The surface this nanobody covers is a patch of acidic and aromatic side chains on an exonuclease domain-containing protein from Photobacterium. It runs from a helix into a long loop, and takes in both ends of the target chain. All structures and mutation effects described here come from computation, not from experiment.

Target sequence: MKPISLENAVILDTETTGLDSNAEIVEISVIEAATGNVLLDTLVTPVQLIPAEAIAIHGITNRQVSGSPIFPKVFKQLLEIVKGRNVLIYNAAYDMRLISQSMKRYGIDVFPFNTQCVMEWYAEFYDEWNDYHDNYKWQSLTNAARQQGIDISDLKAHRALADCEITRRVVMAVNQQLEAQL

Starting nanobody: QVQLQESGGGLVQPGSSLRLSCAASGFTFSSYGMHWVRQAPGKGPEWVSSIHLLGNRTNYATSVKGRFSISRDNPSKTLYLQMNSLRPEDSAVYYCARRNRSVSVSSGLEGLYRGQGTQVTVSS

Co-folded model of the target and the binder:
């Protein structure tokens, strides 16, 4: 397994109204992978109200999003940021599904992102096997940080920007271990 | 091309020990976690053990824990399985395996490349 290159790469994370096929994005954050510099950090006004269950997880309220840009405006900014770059996402299938759902809601044509799933890459690296399911165990971002000894006390988990930086620190920690084998 | 060649199987009595070896070639051995998988006649494949690419973590199926020991030697590109206190239910073809990176990590045993296997038979 190879280190993930941080050159010409960004890290993306989202918060949403829920998990189902009607869920909408309410927060998008993007950081530069090599530096941690913030490239995008915005709330997104959804069409539907944010359910109390989602608010309990990420703390984003309906009042907080009411003055925020709508998804089509944010998506234009996102496209310019990710153009020609590798987009690192912790559980890429989830966030890309939610982006696609929001695109469909506004009639936006599909645009291919060049993505890499950090969660899949980390599951192979950590190599915890579940013999009842005969498969690699997925590791949550929080578990990955703890397993790599990463101090996240300066960050508020379950917000997109903090989760981007946690993902960056996990990638750097694993890369350091893989490179030390050379 | 990826090659995994198992050896060290045989016919032994219950309570005996065997040491299986797997010679790896055609890929960067130290970049992969390695597995042992076994398959008895008329049964599906069963995961036995794995070892981390760094060699610092091992996992075992409940059925073999405490009796089997997995190890690796990255310079010689060799994987080992030490099998102690063998039982008739350990009889199977034993396969050395690594992840097939052409498929998702969620593919389970179907996502592992296996060698040709070595037969272990434990018979009274």
């Amino acid at each position: 397994m190879k280190p993930i290159s941080l050159e010409n790469a960004v890290i993306l994370d989202t918060e949403t109204t829920g998990l189902d096929s009607n869920a909408e994005i309410v927060e998008i954050s993007v950081i530069e992978a090599a530096t941690g510099n913030v490239l995008l950090d915005t709330l997104v006004t959804p069409v539907q109200l944010i359910p109390a269950e989602a608010i309990a997880i990420h703390g984003i309220t309906n009042r907080q999003v009411s003055g925020s840009p709508i998804f089509p405006k944010v998506f234009k900014q996102l496209l310019e940021i990710v153009k020609g770059r590798n987009v690192l996402i912790y559980n890429a299938a989830y966030d890309m599904r939610l982006i696609s759902q929001s695109m469909k809601r506004y009639g936006i044509d599909v645009f291919p992102f060049n993505t890499q799933c950090v969660m899949e890459w980390y599951a192979e690296f950590y190599d915890e096997w579940n013999d009842y399911h005969d498969n690699y165990k997925w590791q949550s971002l929080t578990n990955a940080a703890r397993q790599q000894g990463i101090d996240i006390s300066d960050l508020k988990a379950h917000r997109a920007l903090a989760d981007c930086e946690i993902t960056r620190r996990v990638v750097m920690a694993v890369n350091q271990q893989l490179e030390a084998q050379l | 091309q990826v090659q995994l060649q198992e050896s060290g199987g045989g016919l032994v009595q219950p309570g005996s020990s065997l040491r299986l070896s797997c010679a790896a070639s055609g890929f960067t051995f130290s970049s992969y976690g390695m597995h042992w998988v076994r398959q008895a006649p008329g049964k599906g494949p069963e995961w036995v053990s794995s070892i981390h690419l760094l060699g610092n973590r091992t996992n075992y199926a409940t059925s073999v824990k405490g009796r089997f020991s997995i190890s690796r030697d990255n310079p010689s590109k060799t994987l080992y399985l030490q099998m102690n206190s063998l039982r008739p239910e350990d009889s199977a073809v034993y396969y050395c395996a690594r992840r097939n990176r052409s498929v998702s990590v969620s593919s389970g045993l179907e996502g592992l490349y296996r060698g040709q296997g070595t037969q272990v038979t434990v018979s009274s």

Residues are numbered sequentially along each chain, not by an antibody scheme. At the start, CDR2 lies against target F125 and Y126, binder H35 and W47 meet target W129, and CDR3 reaches target E124 and the loop from D134 to W138. Each variant is built on, and compared with, the parent sequence, meaning the best design so far.

## Variant 1

Q: What does H52->N/S106->G do?

A: Predicted affinity is far higher, and both mutations enter the parent sequence. In CDR2, H52 lies against target F125 and Y126 and hydrogen-bonds to the F125 backbone. The smaller N52 rests on target D127 instead, while binder L54 reaches target F125 and binder R57 gains a hydrogen bond to target Y126. In CDR3, G106 keeps the backbone hydrogen bond to target N135 but loses contact with W138. CDR2 may be settling more comfortably, though neither mutation is tested alone.

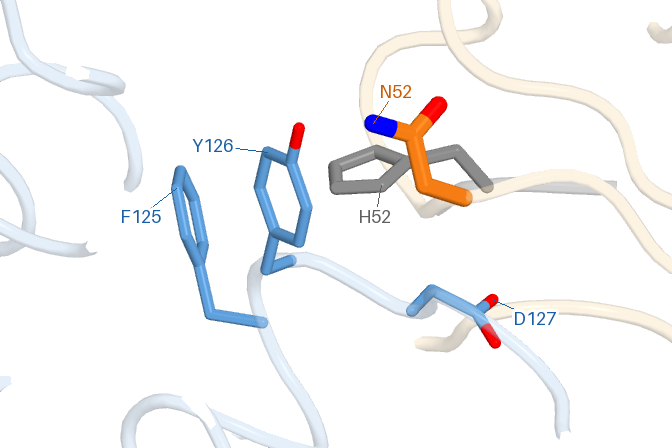
H52->N beside target F125, Y126 and D127, with the old side chain gray, the new one orange and target residues blue. Dashes in these pictures mark polar contacts in a single prediction; the description keeps to bonds found in a majority of the models.

## Variant 2

Q: How does L54->I/S107->I fare?

A: It ranks far lower and is dropped. In the parent, L54 of CDR2 touches target F125 and Q181, while S107 of CDR3 only grazes target N135. Isoleucine branches closer to the backbone than leucine and may fit poorly at 54, but the model offers no reliable pose to check.

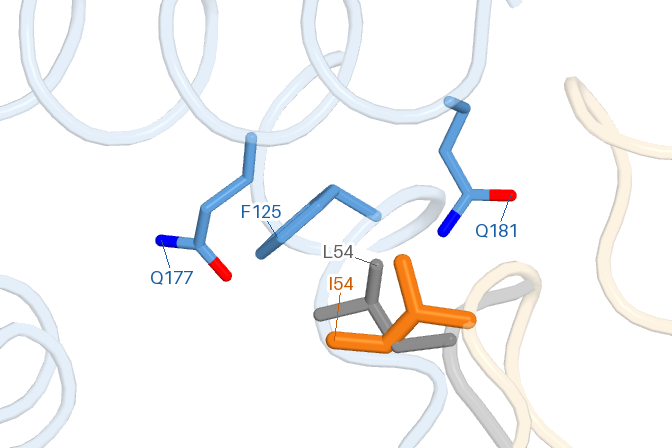
L54->I with target F125, Q177 and Q181.

## Variant 3

Q: What follows from S30->N/R99->S?

A: By the model, this variant is far less likely to bind, so the parent stays. S30 in CDR1 hardly reaches target Q181, but R99 in CDR3 forms a salt bridge with target E124 and leans on Y136. Serine has neither the charge nor the length for that job, which may be why no dependable complex emerges.

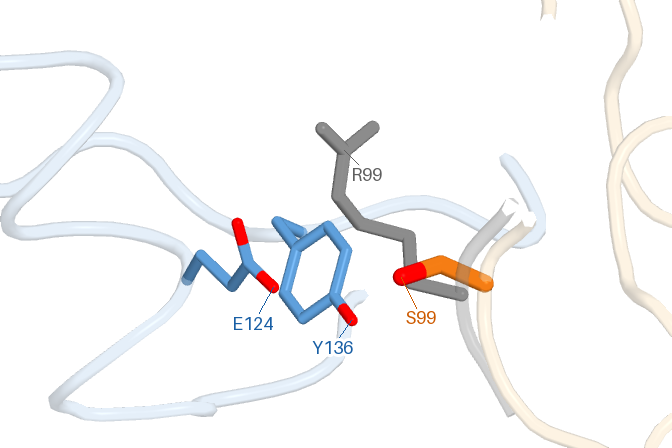
R99->S laid onto the parent's pose, with target E124 and Y136.

## Variant 4

Q: What about S30->N alone?

A: The modelled interface improves, and N30 is carried forward. Where serine only brushes target Q181, the longer asparagine hydrogen-bonds to its backbone. This also points to R99->S as the damaging half of the previous pair.

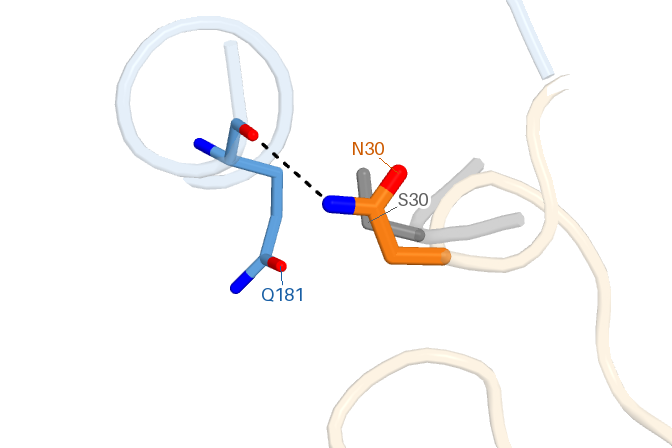
S30->N next to target Q181.

## Variant 5

Q: Does V103->L/S104->P, in CDR3, change anything?

A: The pair is computed to be favorable and joins the parent sequence. Neither position holds a steady contact with the target before or after, although binder H35 gains packing against target Y136. Proline might stiffen the loop in a useful shape, but direct contacts do not explain the gain.

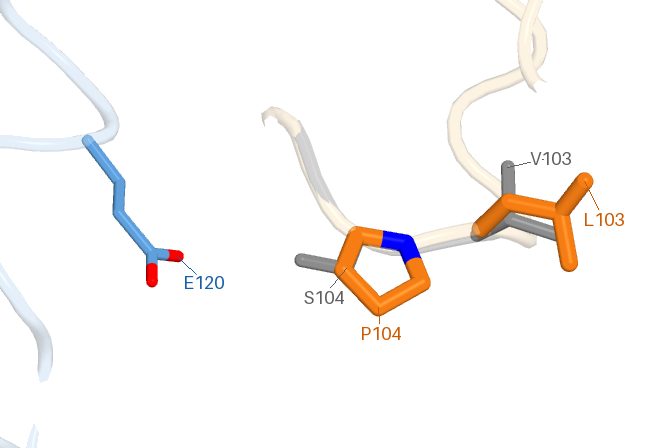
V103->L/S104->P with target E120.

## Variant 6

Q: What is the effect of S50->N/L54->Y/R57->K/L112->P?

A: Predicted affinity is much lower, and the set is discarded. The parent's S50 and L112 only skim the target around W129, whereas its L54 meets target F125 and Q181, and its R57 hydrogen-bonds to target Y126. Tyrosine could crowd the site, lysine lacks arginine's broad hydrogen-bonding group, and proline constrains the backbone. Without a trustworthy pose, these possibilities cannot be separated.

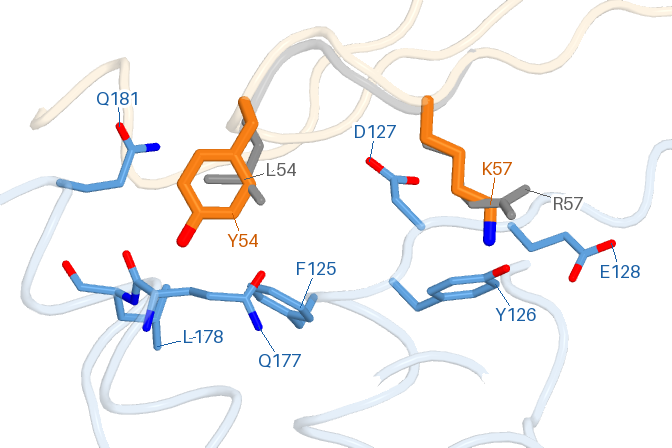
L54->Y/R57->K laid onto the parent's pose, with target residues including F125, Y126 and Q181.

## Variant 7

Q: Where does H35->I/I51->N/R57->Y/R99->E rank?

A: Far lower than the parent, which is retained. The variant cannot be placed with confidence. In the parent, H35 of CDR1 hydrogen-bonds to target Y136, R57 bonds to target Y126, and I51 makes only glancing contact with target D127. Glutamate at 99 would turn the salt bridge with target E124 into a repulsion, one plausible cause among several.

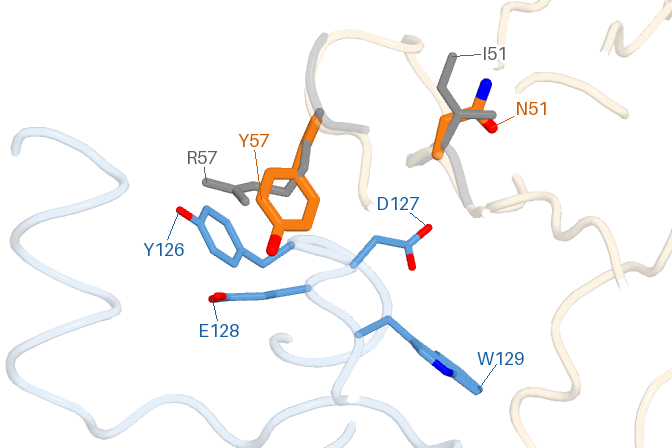
I51->N/R57->Y on the parent's pose, with target Y126, D127, E128 and W129.

## Variant 8

Q: How does the model treat S31->Y/G33->H/L53->V/L109->K?

A: The modelled interface deteriorates sharply, and nothing is kept. Binder S31 and L109 make backbone hydrogen bonds to target M1 and D134 respectively, and binder L53 nestles against target M1 and L178. G33 in CDR1 just reaches target D127. Extra bulk in CDR1 or lost leucine packing could be responsible, but the variant's pose is too uncertain to tell.

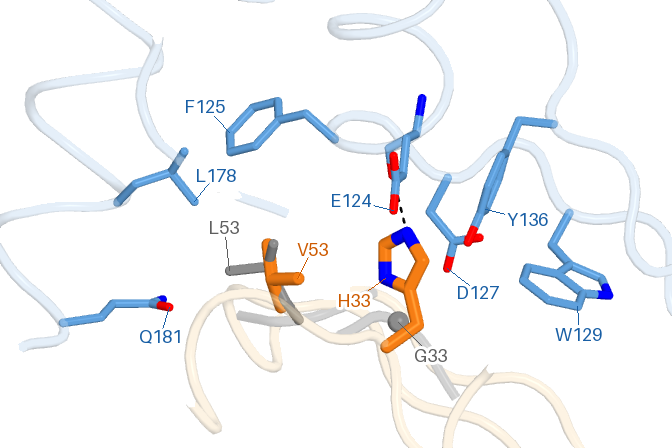
G33->H/L53->V with target residues including F125, D127, L178 and Q181.

## Variant 9

Q: What happens with L53->R/G106->L?

A: It is computed to be strongly unfavorable, leaving the parent unchanged. Arginine at 53 would bring a charge to the greasy contact with target M1 and L178. Leucine at 106 adds bulk where glycine offers only a backbone hydrogen bond to target N135. The charge is a reasonable suspect, though no convincing pose is available to support that.

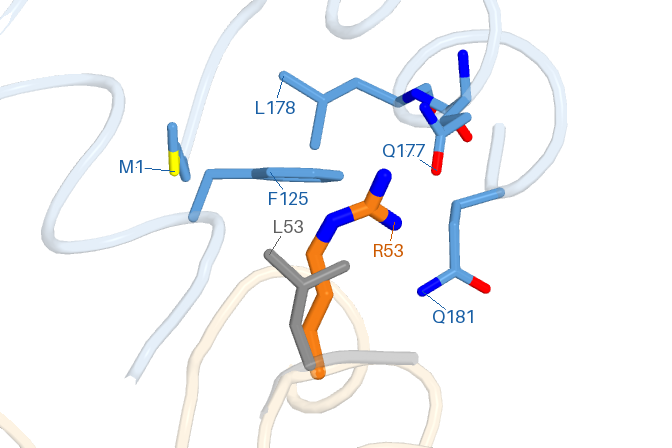
L53->R on the parent's pose, with target M1, F125, Q177, L178 and Q181.

## Variant 10

Q: What does R101->E/G106->M/S107->A/E110->A do in CDR3?

A: Predicted affinity is higher, and this becomes the parent sequence. M106 keeps the backbone bond to target N135 and adds packing against E120, Y136 and W138, an aromatic-rich patch that should suit flexible methionine. Position 101 gives up its salt bridge with target E124, while 107 remains marginal and 110 still has no steady contact. Elsewhere, binder N59 gains a hydrogen bond to the target W129 backbone, as binder S31, L54 and R99 lose some contact. The methionine may outweigh these losses, but the mutations arrive together.

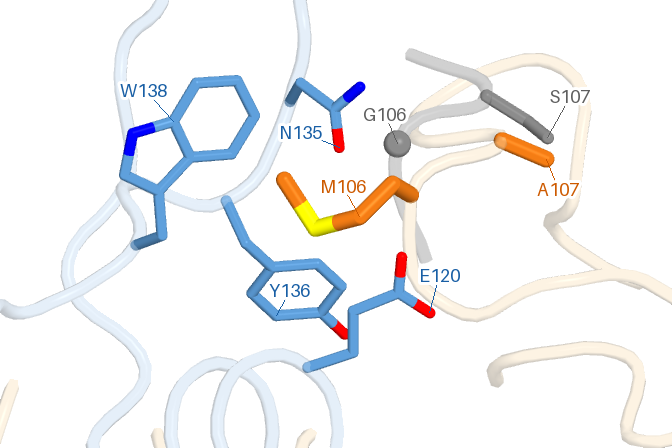
G106->M/S107->A with target E120, N135, Y136 and W138.

## Variant 11

Q: How does N59->V, in CDR2, compare?

A: It is far less likely to bind, by the model, and N59 stays. The asparagine hydrogen-bonds to the backbone of target D127 and W129 and lies against E128 and W129. Valine's side chain cannot make such bonds, which probably explains why the model finds no settled arrangement.

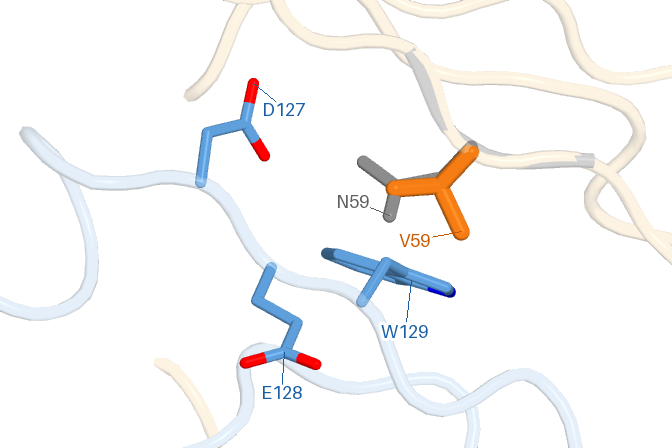
N59->V on the parent's pose, with target D127, E128 and W129.

## Variant 12

Q: What comes of V105->L/G108->A in CDR3?

A: The variant ranks lower and is set aside. L105 extends valine's contacts with target E120 and Y136 to E124 and W138, but A108 loses glycine's backbone hydrogen bond to target N135. Backbone bonds from binder L109 to target D134 and from binder T62 to target D131 also disappear, and binder E101 comes close to the like charge of target E124. The added bulk seems to shift the loop, trading hydrogen bonds for packing.

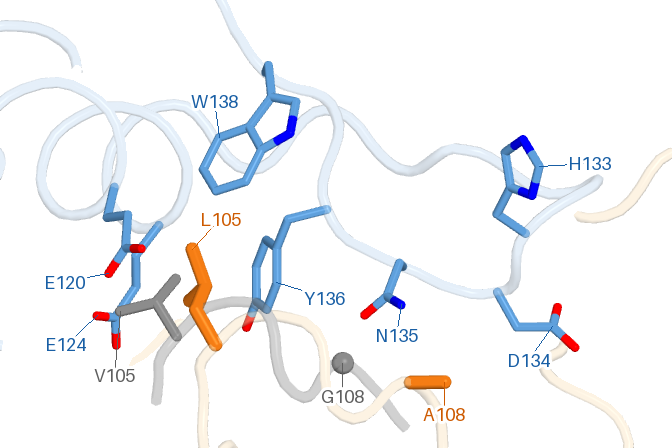
V105->L/G108->A with target residues including E120, E124, D134 and N135.

## Variant 13

Q: And L54->N/R99->K?

A: Predicted affinity is far lower, so the parent stands. Binder L54 rests on target Q181, and binder R99 pairs with target E124. Lysine keeps the charge but changes its reach and geometry, while asparagine makes position 54 polar. Either could matter, and the model yields no credible pose.

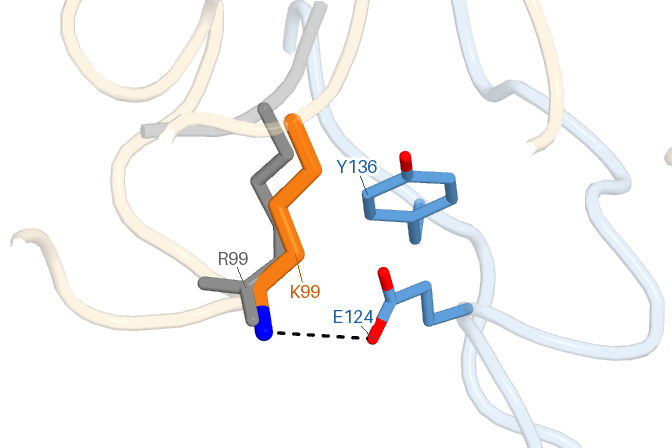
R99->K with target E124 and Y136.

## Variant 14

Q: What is the result of N30->S/V105->G?

A: The modelled interface deteriorates greatly, and the pair is rejected. No reliable pose remains. Serine at 30 presumably forfeits the bond to the target Q181 backbone, and glycine at 105 removes the side chain that covers target E120 and Y136. Since earlier parents dock with S30, losing the valine is the likelier cause.

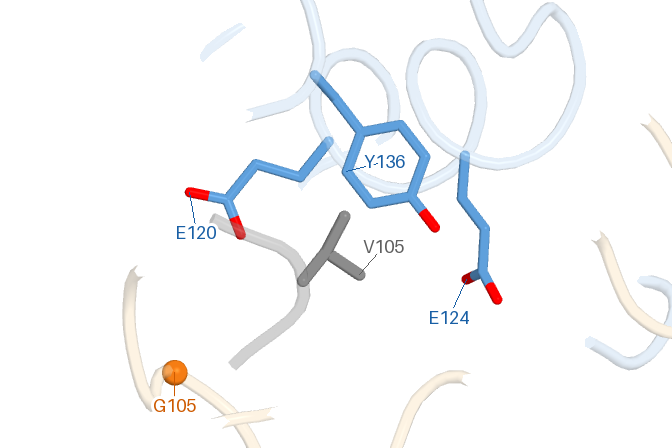
V105->G on the parent's pose, with target E120, E124 and Y136.

## Variant 15

Q: How does M106->Q turn out?

A: It is computed to be unfavorable, and methionine is kept. Glutamine hydrogen-bonds to target N135 and the Y136 backbone and still touches W138, but gives up packing against E120 and Y136. Binder G108 and L109 lose their backbone bonds to the target loop, and binder E101 approaches target E124. Nonpolar packing appears to serve this position better than new polar contacts.

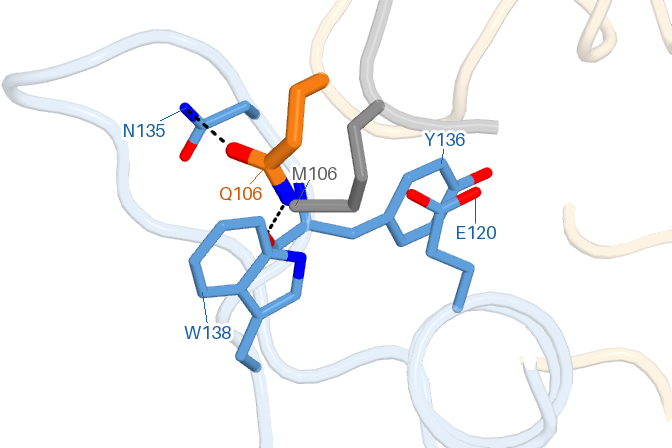
M106->Q with target E120, N135, Y136 and W138.

## The resulting design

The best design is variant 10, with far higher predicted affinity than the start. It carries S30->N/H52->N/R101->E/V103->L/S104->P/S106->M/S107->A/E110->A, and its interface is modelled with confidence.

Final sequence: QVQLQESGGGLVQPGSSLRLSCAASGFTFNSYGMHWVRQAPGKGPEWVSSINLLGNRTNYATSVKGRFSISRDNPSKTLYLQMNSLRPEDSAVYYCARRNESLPVMAGLAGLYRGQGTQVTVSS

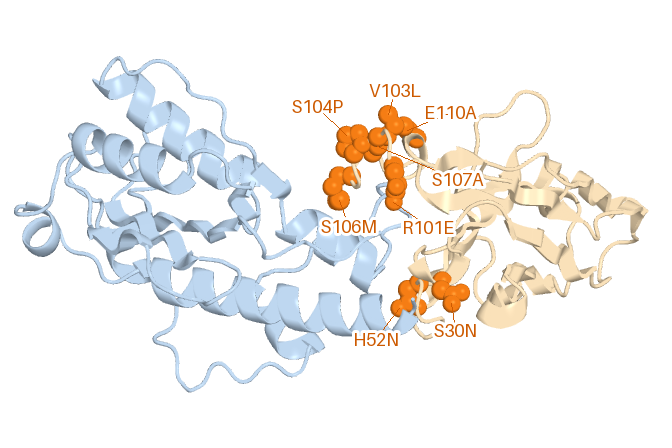
The final complex, with the target pale blue, the binder pale orange and the side chains that differ from the start as orange spheres.

## What this target wants

The predictions favor a binder that hydrogen-bonds to the target's exposed backbone. Asparagines at binder positions 30 and 59 have the clearest support, each from a single mutation. N52 and R57 add bonds around target Y126 and D127, while binder H35 and W47 cover target W129.

They also favor moderately sized nonpolar side chains: leucines at 53 and 54 near the target's chain ends, and valine at 105 with methionine at 106 over target E120, Y136 and W138. Arginine at 99 supplies the salt bridge to target E124. Every variant replacing it ranks far lower, even with lysine, although each carries other mutations too.

By the model, the changes to avoid are removing the amide at 59, putting glutamine at 106, and disturbing the CDR2 leucines or R99. Extra CDR3 contact also looks like a poor trade when it costs the backbone bonds from binder G108 and L109 to target N135 and D134.